# An antibody Fv against ChrR: the interface, replacement by replacement

The most distinctive residue of this site is a loop proline that comes straight after a glutamate and two arginines, setting a rigid, nonpolar ring beside a run of charges. It belongs to the transcription negative regulator ChrR from Candidatus Rokubacteria bacterium. Every structure and effect described here is computed, and none has been confirmed by experiment.

Target: MATPPVSIFVEAEKVPWVERRPGVFWKTLWEDADGRHKAVLMRYDKGAVIPRHRHVGDEQIWVLEGAVGDDAGVCTAGNYARRPPGCVHTVTSPSGALVLAVISGPTEPV

Starting Fv: VH: EVQLQESGTELVKPGASVKISCKASGYTFTDDVAHWVKQRPEQGLEWIGYITIFYGYTKYNEKFKVKATLTADQSSSTAYMQLNSLTSEDSAVYFCKRTFDDENVSDYWGQGTTLTVSS VL: DIELTQSPSSLSASLGGKVTITCKASQDIHNNLGWYQHKPGKGPRLLIHYASKLQPGIPSRFRGSGSGRDYSFSISNLEGGDIATYYCLQRLLPRTFGGGTKLEIK

Co-folded model of the target and the binder:
């Protein structure tokens, strides 16, 4: 009999920030074997922009500090946003932000 | 296909400034980023900084923050680097690298610009 | 700045052989390391990203491994076209390169 999997604990302060886009930094907290599903902390520097892109998979975010927005609205601290597959937007953070994201699949430029 | 063309060889005098270029063709993306890298035989490769083509956002290696000024012309998809107060230590090959995603999958490098600073 | 100590600085090997290059970081870089090939007169070419993942179109005779501070790169079945200088690069900020390894093939 195989042992059941156990909880995975991550000390986020020991994970480095990696700049994935100008002014946008990730800490990858967890990802599956093929990298399709991830949990990441995202830090947006003040004025950061993620250029127009399409979500191929699903993205769910919870804003921990600051805010991120697009043409459809702004998600502020304590709140949740979902990017369903096919969503196209430009993401901005004029004040900066810290965000937890759960991601199922890549984005592509448009 | 993607093509990067850097400016050609430059011969300049100490104390002058020079502006070298990196033009991209064969693609246009709003997330286009130009990185600059300095190569000297005994020093290896050094990252200078980057600029976003569409938004003009820059980040510099502190070592080069006074020496280099990065600019871009979105309409021509061209990145520029101006090097100031040239000395013999600035003689090097300068590479331009263009990326346009959030992973290290993009790998488009120019041919390099050879800069010679001589009196 | 994170220093990358790359060893050796030069190698000489035979066609069909295998070489190994190492890269040690001054701190844990959590696999944020790439390997580049640079031939004179051309721009560098990325071979491996995230310590062990091959770029599209790069043959599996190129291999990367390692974690933490200690990383390795190898080339098996050496061909004349592998004559180049090889660099490791860490992509935390500021990005820094190893000192390079010049490969010659007899």
């Amino acid at each position: 009999m195989a042992t059941p999997p156990v909880s995975i604990f991550v000390e986020a302060e020991k994970v480095p920030w990696v700049e994935r886009r100008p002014g946008v930094f990730w800490k990858t907290l967890w990802e599956d074997a093929d990298g399709r599903h991830k949990a990441v902390l995202m830090r947006y520097d003040k004025g950061a922009v993620i250029p127009r892109h399409r979500h191929v998979g699903d993205e769910q975010i919870w804003v921990l500090e600051g805010a991120v927005g697009d043409d459809a609205g702004v998600c502020t601290a304590g709140n949740y946003a979902r990017r369903p597959p096919g969503c196209v937007h430009t993401v901005t953070s004029p004040s900066g932000a810290l965000v937890l994201a759960v991601i199922s699949g890549p984005t592509e430029p448009v | 296909e993607v093509q990067l063309q850097e400016s050609g060889t430059e011969l300049v005098k100490p104390g002058a400034s020079v502006k070298i270029s990196c033009k991209a063709s064969g693609y246009t993306f709003t997330d286009d980023v130009a990185h600059w890298v300095k190569q000297r035989p005994e020093q290896g490769l050094e990252w200078i900084g980057y600029i976003t083509i569409f938004y003009g956002y820059t980040k510099y290696n502190e070592k080069f923050k006074v020496k280099a000024t990065l600019t871009a012309d979105q309409s021509s998809s061209t990145a520029y680097m101006q090097l100031n107060s040239l000395t013999s230590e600035d003689s090097a090959v300068y590479f331009c690298k263009r990326t346009f995603d959030d992973e290290n999958v993009s790998d488009y490098w120019g041919q390099g610009t050879t800069l010679t600073v001589s009196s | 700045d994170i220093e990358l100590t790359q060893s050796p600085s030069s190698l000489s090997a035979s066609l069909g052989g295998k070489v190994t290059i190492t890269c040690k970081a001054s701190q844990d870089i959590h696999n944020n390391l790439g390997w580049y090939q640079h031939k004179p007169g051309k721009g560098p070419r990325l071979l491996i990203h995230y310590a062990s993942k091959l770029q599209p179109g790069i043959p599996s005779r190129f291999r990367g491994s390692g974690s933490g501070r200690d990383y390795s790169f190898s080339i098996s079945n050496l061909e004349g076209g592998d004559i180049a200088t090889y660099y490791c690069l860490q992509r935390l900020l500021p990005r820094t390169f190893g000192g390079g390894t010049k490969l010659e093939i007899k």

Binder residues are marked HC (heavy chain) or LC (light chain) and numbered sequentially along each chain. Unmarked residues, such as that proline, P22, are the target's. Each round modifies the incumbent, the best design so far, and is compared with it.

## Round 1: HC Y55->G

HC Y55->G is likely on par with the incumbent, which stays. The CDR-H2 tyrosine lies against V49 and P51, whereas glycine makes no lasting contact. That nonpolar contact therefore seems dispensable.

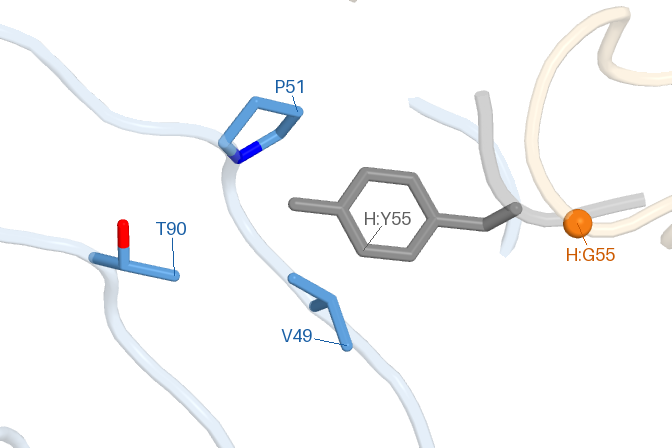
HC Y55->G near V49, P51 and T90, with the old side chain gray, the new one orange and target residues blue. Only one of the repeated predictions is pictured each time, with dashes for its possible hydrogen bonds; a bond that most other predictions lack is treated as absent in the text.

## Round 2: HC Y55->F and HC D101->N

This variant is predicted to bind about the same and is not kept. Phenylalanine preserves the contact with V49 and P51. In CDR-H3, HC D101 only grazes R20 and R21, while asparagine hydrogen-bonds to R21. HC E103 loses its salt bridge with R20, so gain and loss may cancel.

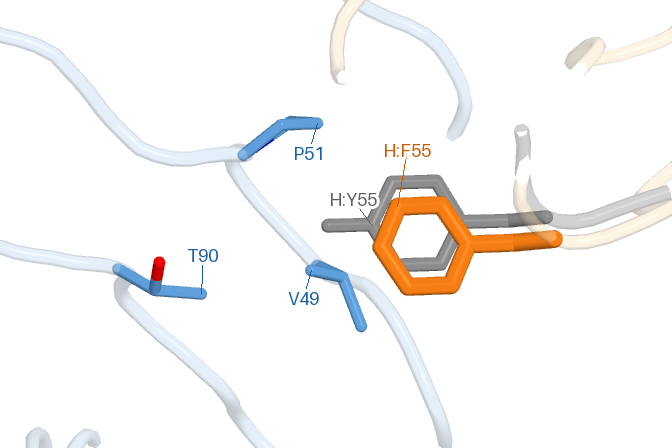
HC Y55->F with V49, P51 and T90.

## Round 3: HC Y50->H and LC R91->N

In silico, this pair should lower affinity sharply. HC Y50 in CDR-H2 hydrogen-bonds to E19 and rests against E19 and P22. LC R91 in CDR-L3 hydrogen-bonds to the E19 backbone, despite the nearby like charge of R20. Both replacements are shorter and may fall out of reach, but the variant has no reliable pose and neither can be singled out.

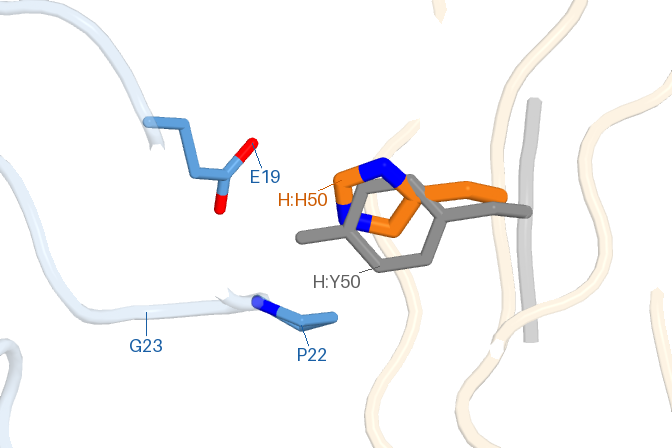
HC Y50->H with E19, P22 and G23.

## Round 4: HC Y50->D

With HC Y50->D alone, predicted binding is far weaker than the incumbent's, and the complex cannot be modelled with confidence. Aspartate gives up the ring against P22 and the hydroxyl that reaches E19, and it brings negative charge toward that glutamate. Tyrosine probably suits this spot by serving both target residues at once.

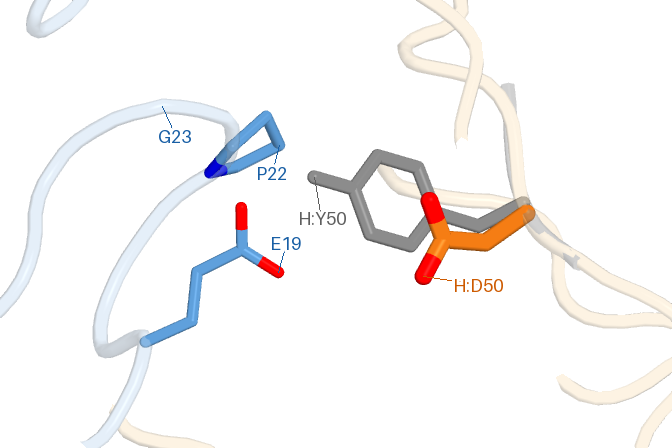
HC Y50->D laid onto the earlier design's pose, with E19, P22 and G23.

## Round 5: HC Y55->K and LC N32->D

Following these replacements, predicted binding falls steeply and no dependable pose emerges. Both put a charge beside nonpolar surface: HC Y55 lies against V49 and P51, and LC N32 in CDR-L1 brushes P16 and V18. Since glycine is tolerated at HC 55, losing the ring is an unlikely explanation. Either new charge could be responsible.

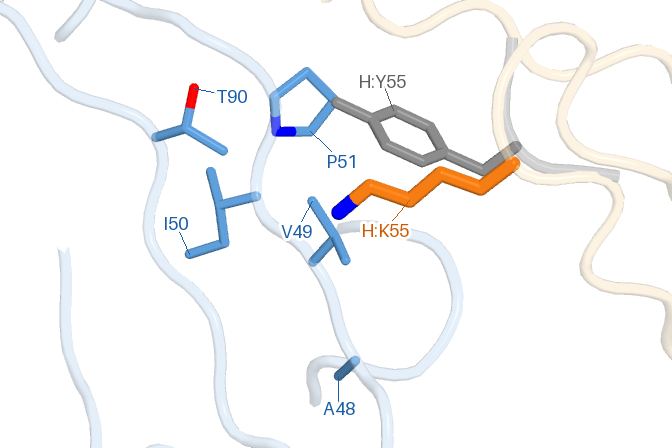
HC Y55->K laid onto the earlier design's pose, with A48, V49, I50, P51 and T90.

## Round 6: LC H30->L

The short version for LC H30->L: likely no change, and the incumbent stays. The CDR-L1 histidine hydrogen-bonds to the K14 backbone and leans on P16. Leucine keeps only the proline contact, which suggests that the hydrogen bond is optional.

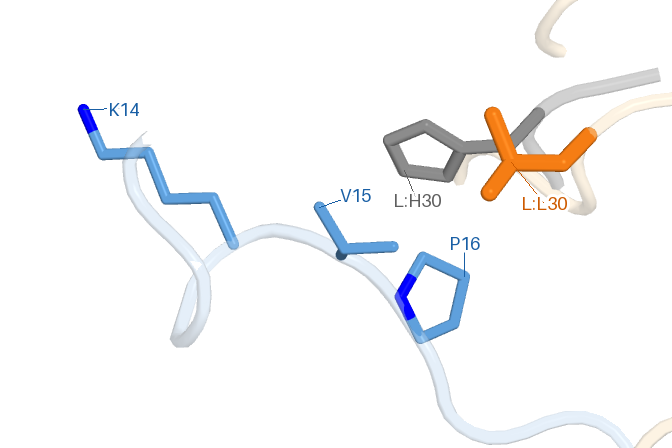
LC H30->L with K14, V15 and P16.

## Round 7: HC T52->K

HC T52->K likely makes a far poorer binder than the incumbent. The compact CDR-H2 threonine sits against P22, and with lysine there is no trustworthy pose. A long, positive side chain plausibly fits badly beside the proline and close to R21.

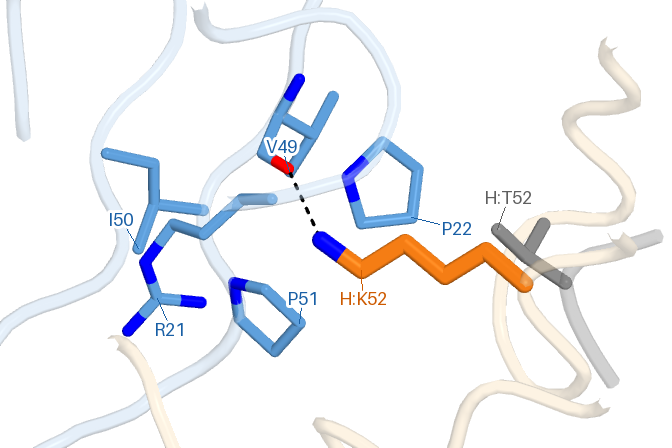
HC T52->K with R21, P22, V49, I50 and P51.

## Round 8: HC K59->Y and LC R95->Y

This variant is expected to bind much worse, and its placement is uncertain. HC K59 in CDR-H2 lies along E19, which LC R95 in CDR-L3 touches lightly. Removing positive charge around the glutamate may be the cost, as may the added bulk, and the two replacements cannot be separated.

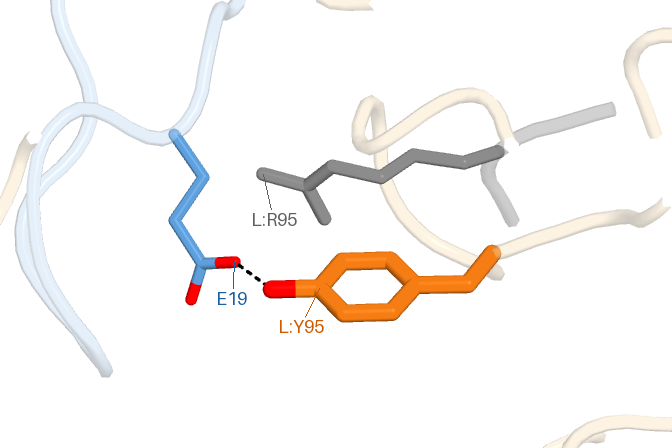
LC R95->Y with E19.

## Round 9: HC Y50->H and HC D102->W

In silico, these replacements should greatly lower affinity. HC D102 in CDR-H3 lies against R20 and R21, with a backbone hydrogen bond to R20. Tryptophan removes an acid from this basic patch, while histidine again displaces the tyrosine that meets E19 and P22. No credible pose results, and either change might suffice.

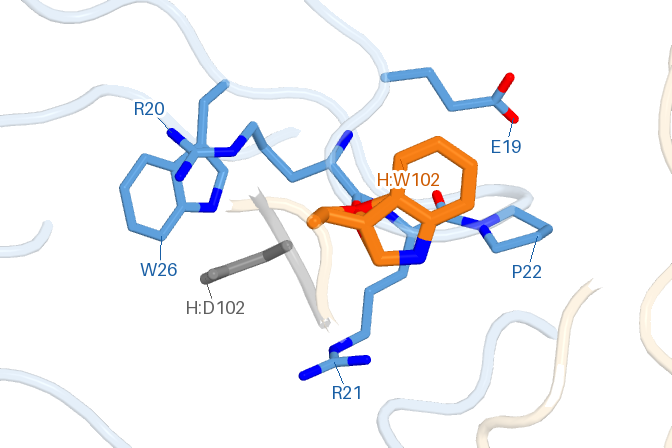
HC D102->W with E19, R20, R21, P22 and W26.

## Round 10: HC T99->Y and LC N32->L

This pair's modelled binding is far weaker than the incumbent's, with no convincing pose. HC T99 in CDR-H3 has no stable target contact, and LC N32 only skims P16 and V18. Such slight contacts do not explain the loss, though bulkier side chains might disturb the loops.

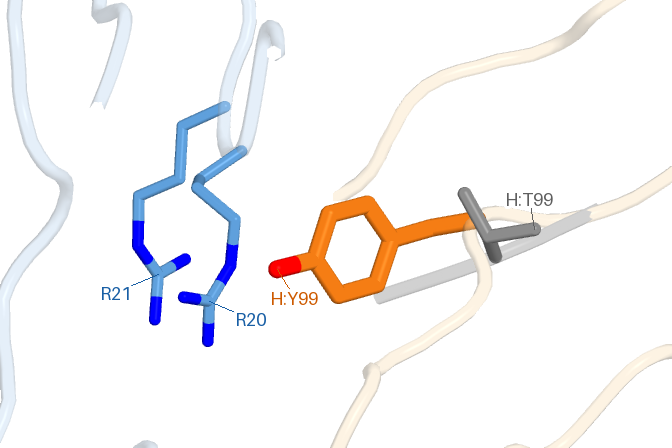
HC T99->Y laid onto the earlier design's pose, with R20 and R21.

## Round 11: HC T30->Q and HC D107->S

Following these replacements, predicted binding is enhanced, and the variant becomes the incumbent. HC 30 in CDR-H1 only grazes P51 and R52 with either side chain, and HC 107 in CDR-H3 makes no lasting contact before or after. The contacts leave the gain unexplained, and neither replacement can claim it.

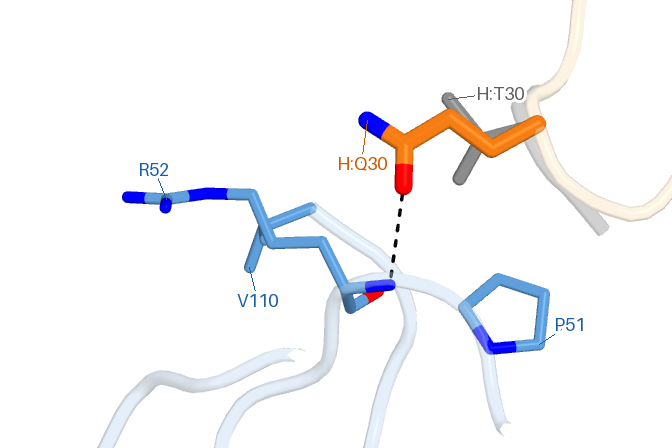
HC T30->Q with P51, R52 and V110.

## Round 12: HC F100->Y

The short version for HC F100->Y: likely better binding, so it is carried forward. The CDR-H3 phenylalanine has no steady hold on the target. Tyrosine settles against R21 and P109 and hydrogen-bonds to the P51 backbone, presumably through its added hydroxyl.

CDR-H1 also engages, with HC F29 meeting P109 and V110 and HC Q30 meeting R52. These gains apparently outweigh the loss of the incumbent's hydrogen bond from HC Y50 to the G23 backbone and its salt bridge between HC K59 and D45.

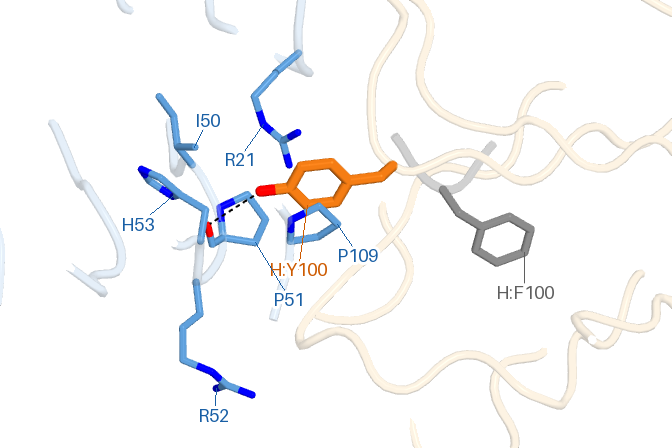
HC F100->Y with R21, I50, P51, R52, H53 and P109.

## Round 13: HC F29->Y and HC Y100->V

This pair likely gives a poorer binder than the incumbent. Tyrosine at HC 29 loses P109 and V110, and valine at HC 100 loses R21, P51 and P109. HC Q30 also lets go of R52, although HC K59 regains D45. This side of the interface seems to loosen, through either replacement or both.

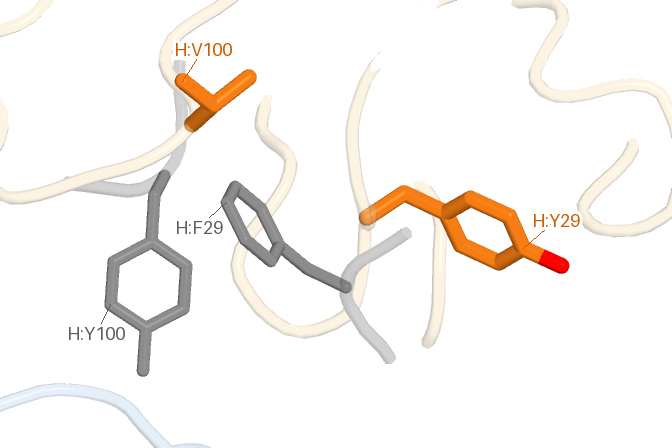
HC Y100->V and HC F29->Y, with the old binder laid onto the new pose and no target residue close enough to draw.

## Round 14: HC Q30->T and HC Y100->P

This variant is predicted to bind much worse. In the incumbent, HC Q30 contacts P51 and R52 and hydrogen-bonds to T90 and the R52 backbone, whereas the shorter threonine merely brushes P51. Proline forfeits the contacts of HC Y100 and may distort the loop. Salt bridges from HC D31 to R21 and HC K59 to D45 do not compensate, and the loss cannot be assigned to one replacement.

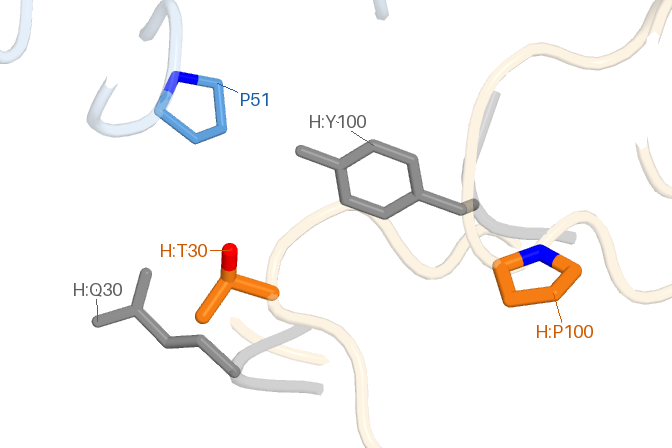
HC Q30->T and HC Y100->P near P51, with the old binder laid onto the new pose.

## Round 15: HC D101->P

In silico, HC D101->P should lower affinity. The aspartate now rests against R21, while proline hardly reaches R20 or R21. HC F29 loses P109 and V110, and HC Q30 loses its bond to the R52 backbone. Since asparagine is tolerated in round 2, proline's rigidity or lack of a polar group is a likelier cause than the missing charge.

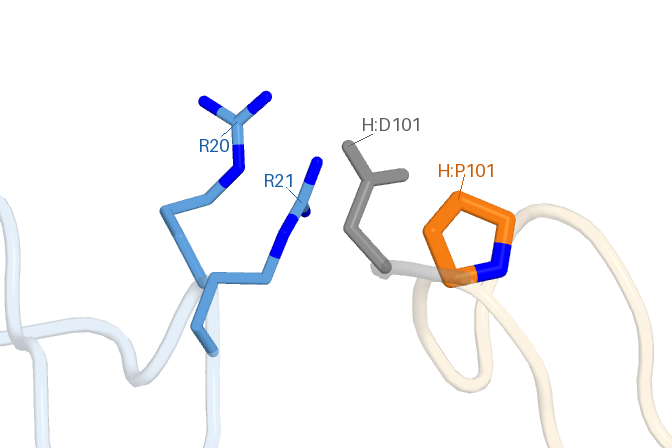
HC D101->P with R20 and R21.

## Round 16: HC Y100->F and HC N104->Y

This variant's computed binding is stronger than the incumbent's, and it takes over. The restored phenylalanine gives up R21 and the P51 hydrogen bond, only skimming P109. HC 104 in CDR-H3 has no persistent target contact as either residue. Elsewhere, HC D101 gains P109 and LC R91 gains V18, so a change in loop shape may be at work. The direct contacts do not explain the gain, but the hydroxyl at HC 100 is evidently unnecessary in this background.

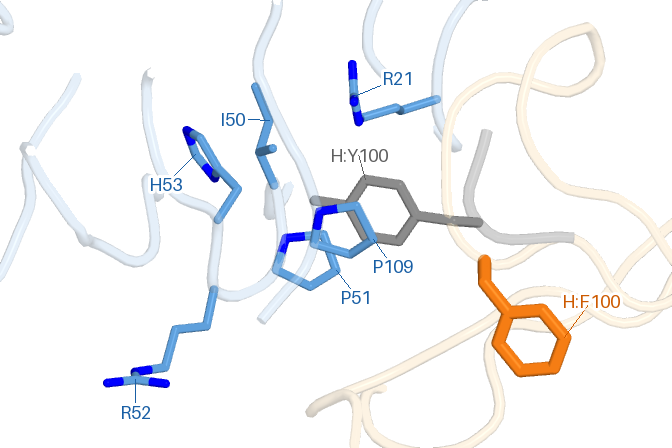
HC Y100->F with R21, I50, P51, R52, H53 and P109.

## Round 17: HC V33->W and HC D102->W

Following these replacements, predicted binding is greatly reduced. HC 33 in CDR-H1 touches P22 as either residue, while tryptophan at HC 102 lies against R20 and R21 but loses the aspartate's salt bridge with R20. The pose shifts, pulling HC F29 off P109 and V110 and breaking the bond from HC Q30 to R52. The large rings may be more than the site can accommodate.

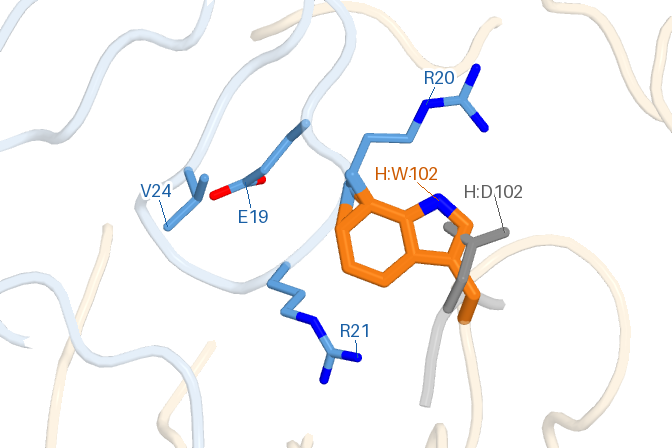
HC D102->W with E19, R20, R21 and V24.

## Round 18: HC D102->W

The short version for HC D102->W alone: likely worse binding. In a shifted pose, tryptophan contacts R21, P51, H53, T107, E108 and P109, with hydrogen bonds to R21 and T107. Yet the R20 salt bridge goes, HC F29 loses P109 and V110, and HC Q30 loses T90. Broad new contact apparently fails to repay those losses. The drop is smaller than in round 17, suggesting that HC V33->W adds harm there.

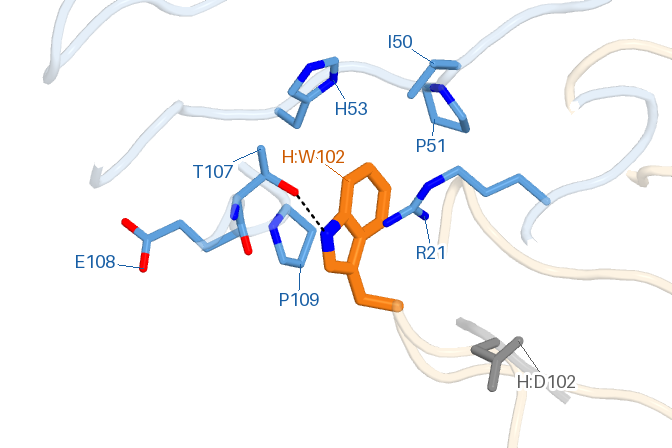
HC D102->W, with the old binder laid onto the new pose, near R21, I50, P51, H53, T107, E108 and P109.

## The resulting design

The best design is the round 16 variant, which differs from the start by HC T30->Q, HC N104->Y and HC D107->S. Its modelled interface is confident, and it is predicted to bind far better than the starting Fv.

Final Fv: VH: EVQLQESGTELVKPGASVKISCKASGYTFQDDVAHWVKQRPEQGLEWIGYITIFYGYTKYNEKFKVKATLTADQSSSTAYMQLNSLTSEDSAVYFCKRTFDDEYVSSYWGQGTTLTVSS VL: DIELTQSPSSLSASLGGKVTITCKASQDIHNNLGWYQHKPGKGPRLLIHYASKLQPGIPSRFRGSGSGRDYSFSISNLEGGDIATYYCLQRLLPRTFGGGTKLEIK

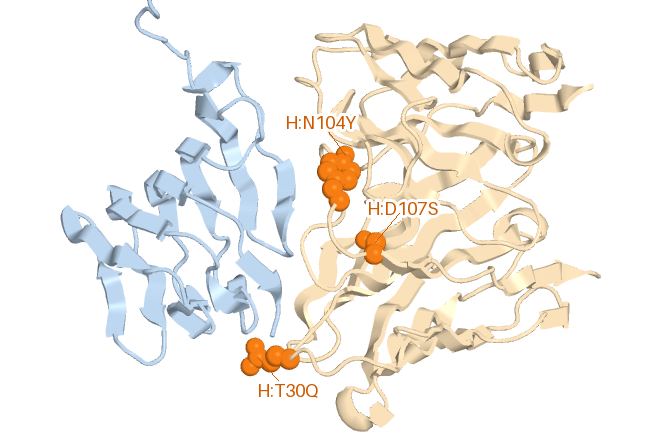
The whole final complex, with the target pale blue, the binder pale orange and side chains that differ from the start as orange spheres.

## What this target wants

The predictions favor a close fit around E19 and P22: tyrosine at HC 50, with compact residues at HC 33 and HC 52. They favor keeping HC K59 and LC R95 beside E19, though these are only tested together. The arginines suit small acidic partners, with HC D102 pairing with R20 and HC D101 with R21.

On the flank, the best design sets HC F29 against P109 and V110 and uses HC Q30 to reach R52 and T90. Every improvement has an aromatic residue at HC 100. HC Y104 and HC S107 are worth retaining, although their individual contributions are unknown. HC 55 tolerates glycine or phenylalanine, and LC 30 accepts leucine.

The predictions argue against aspartate at HC 50, lysine at HC 52, proline at HC 101 and tryptophan at HC 102. They also counsel caution at LC N32, replaced only in pairs that fare badly, and with any bulky addition that gains contacts by displacing the established pose.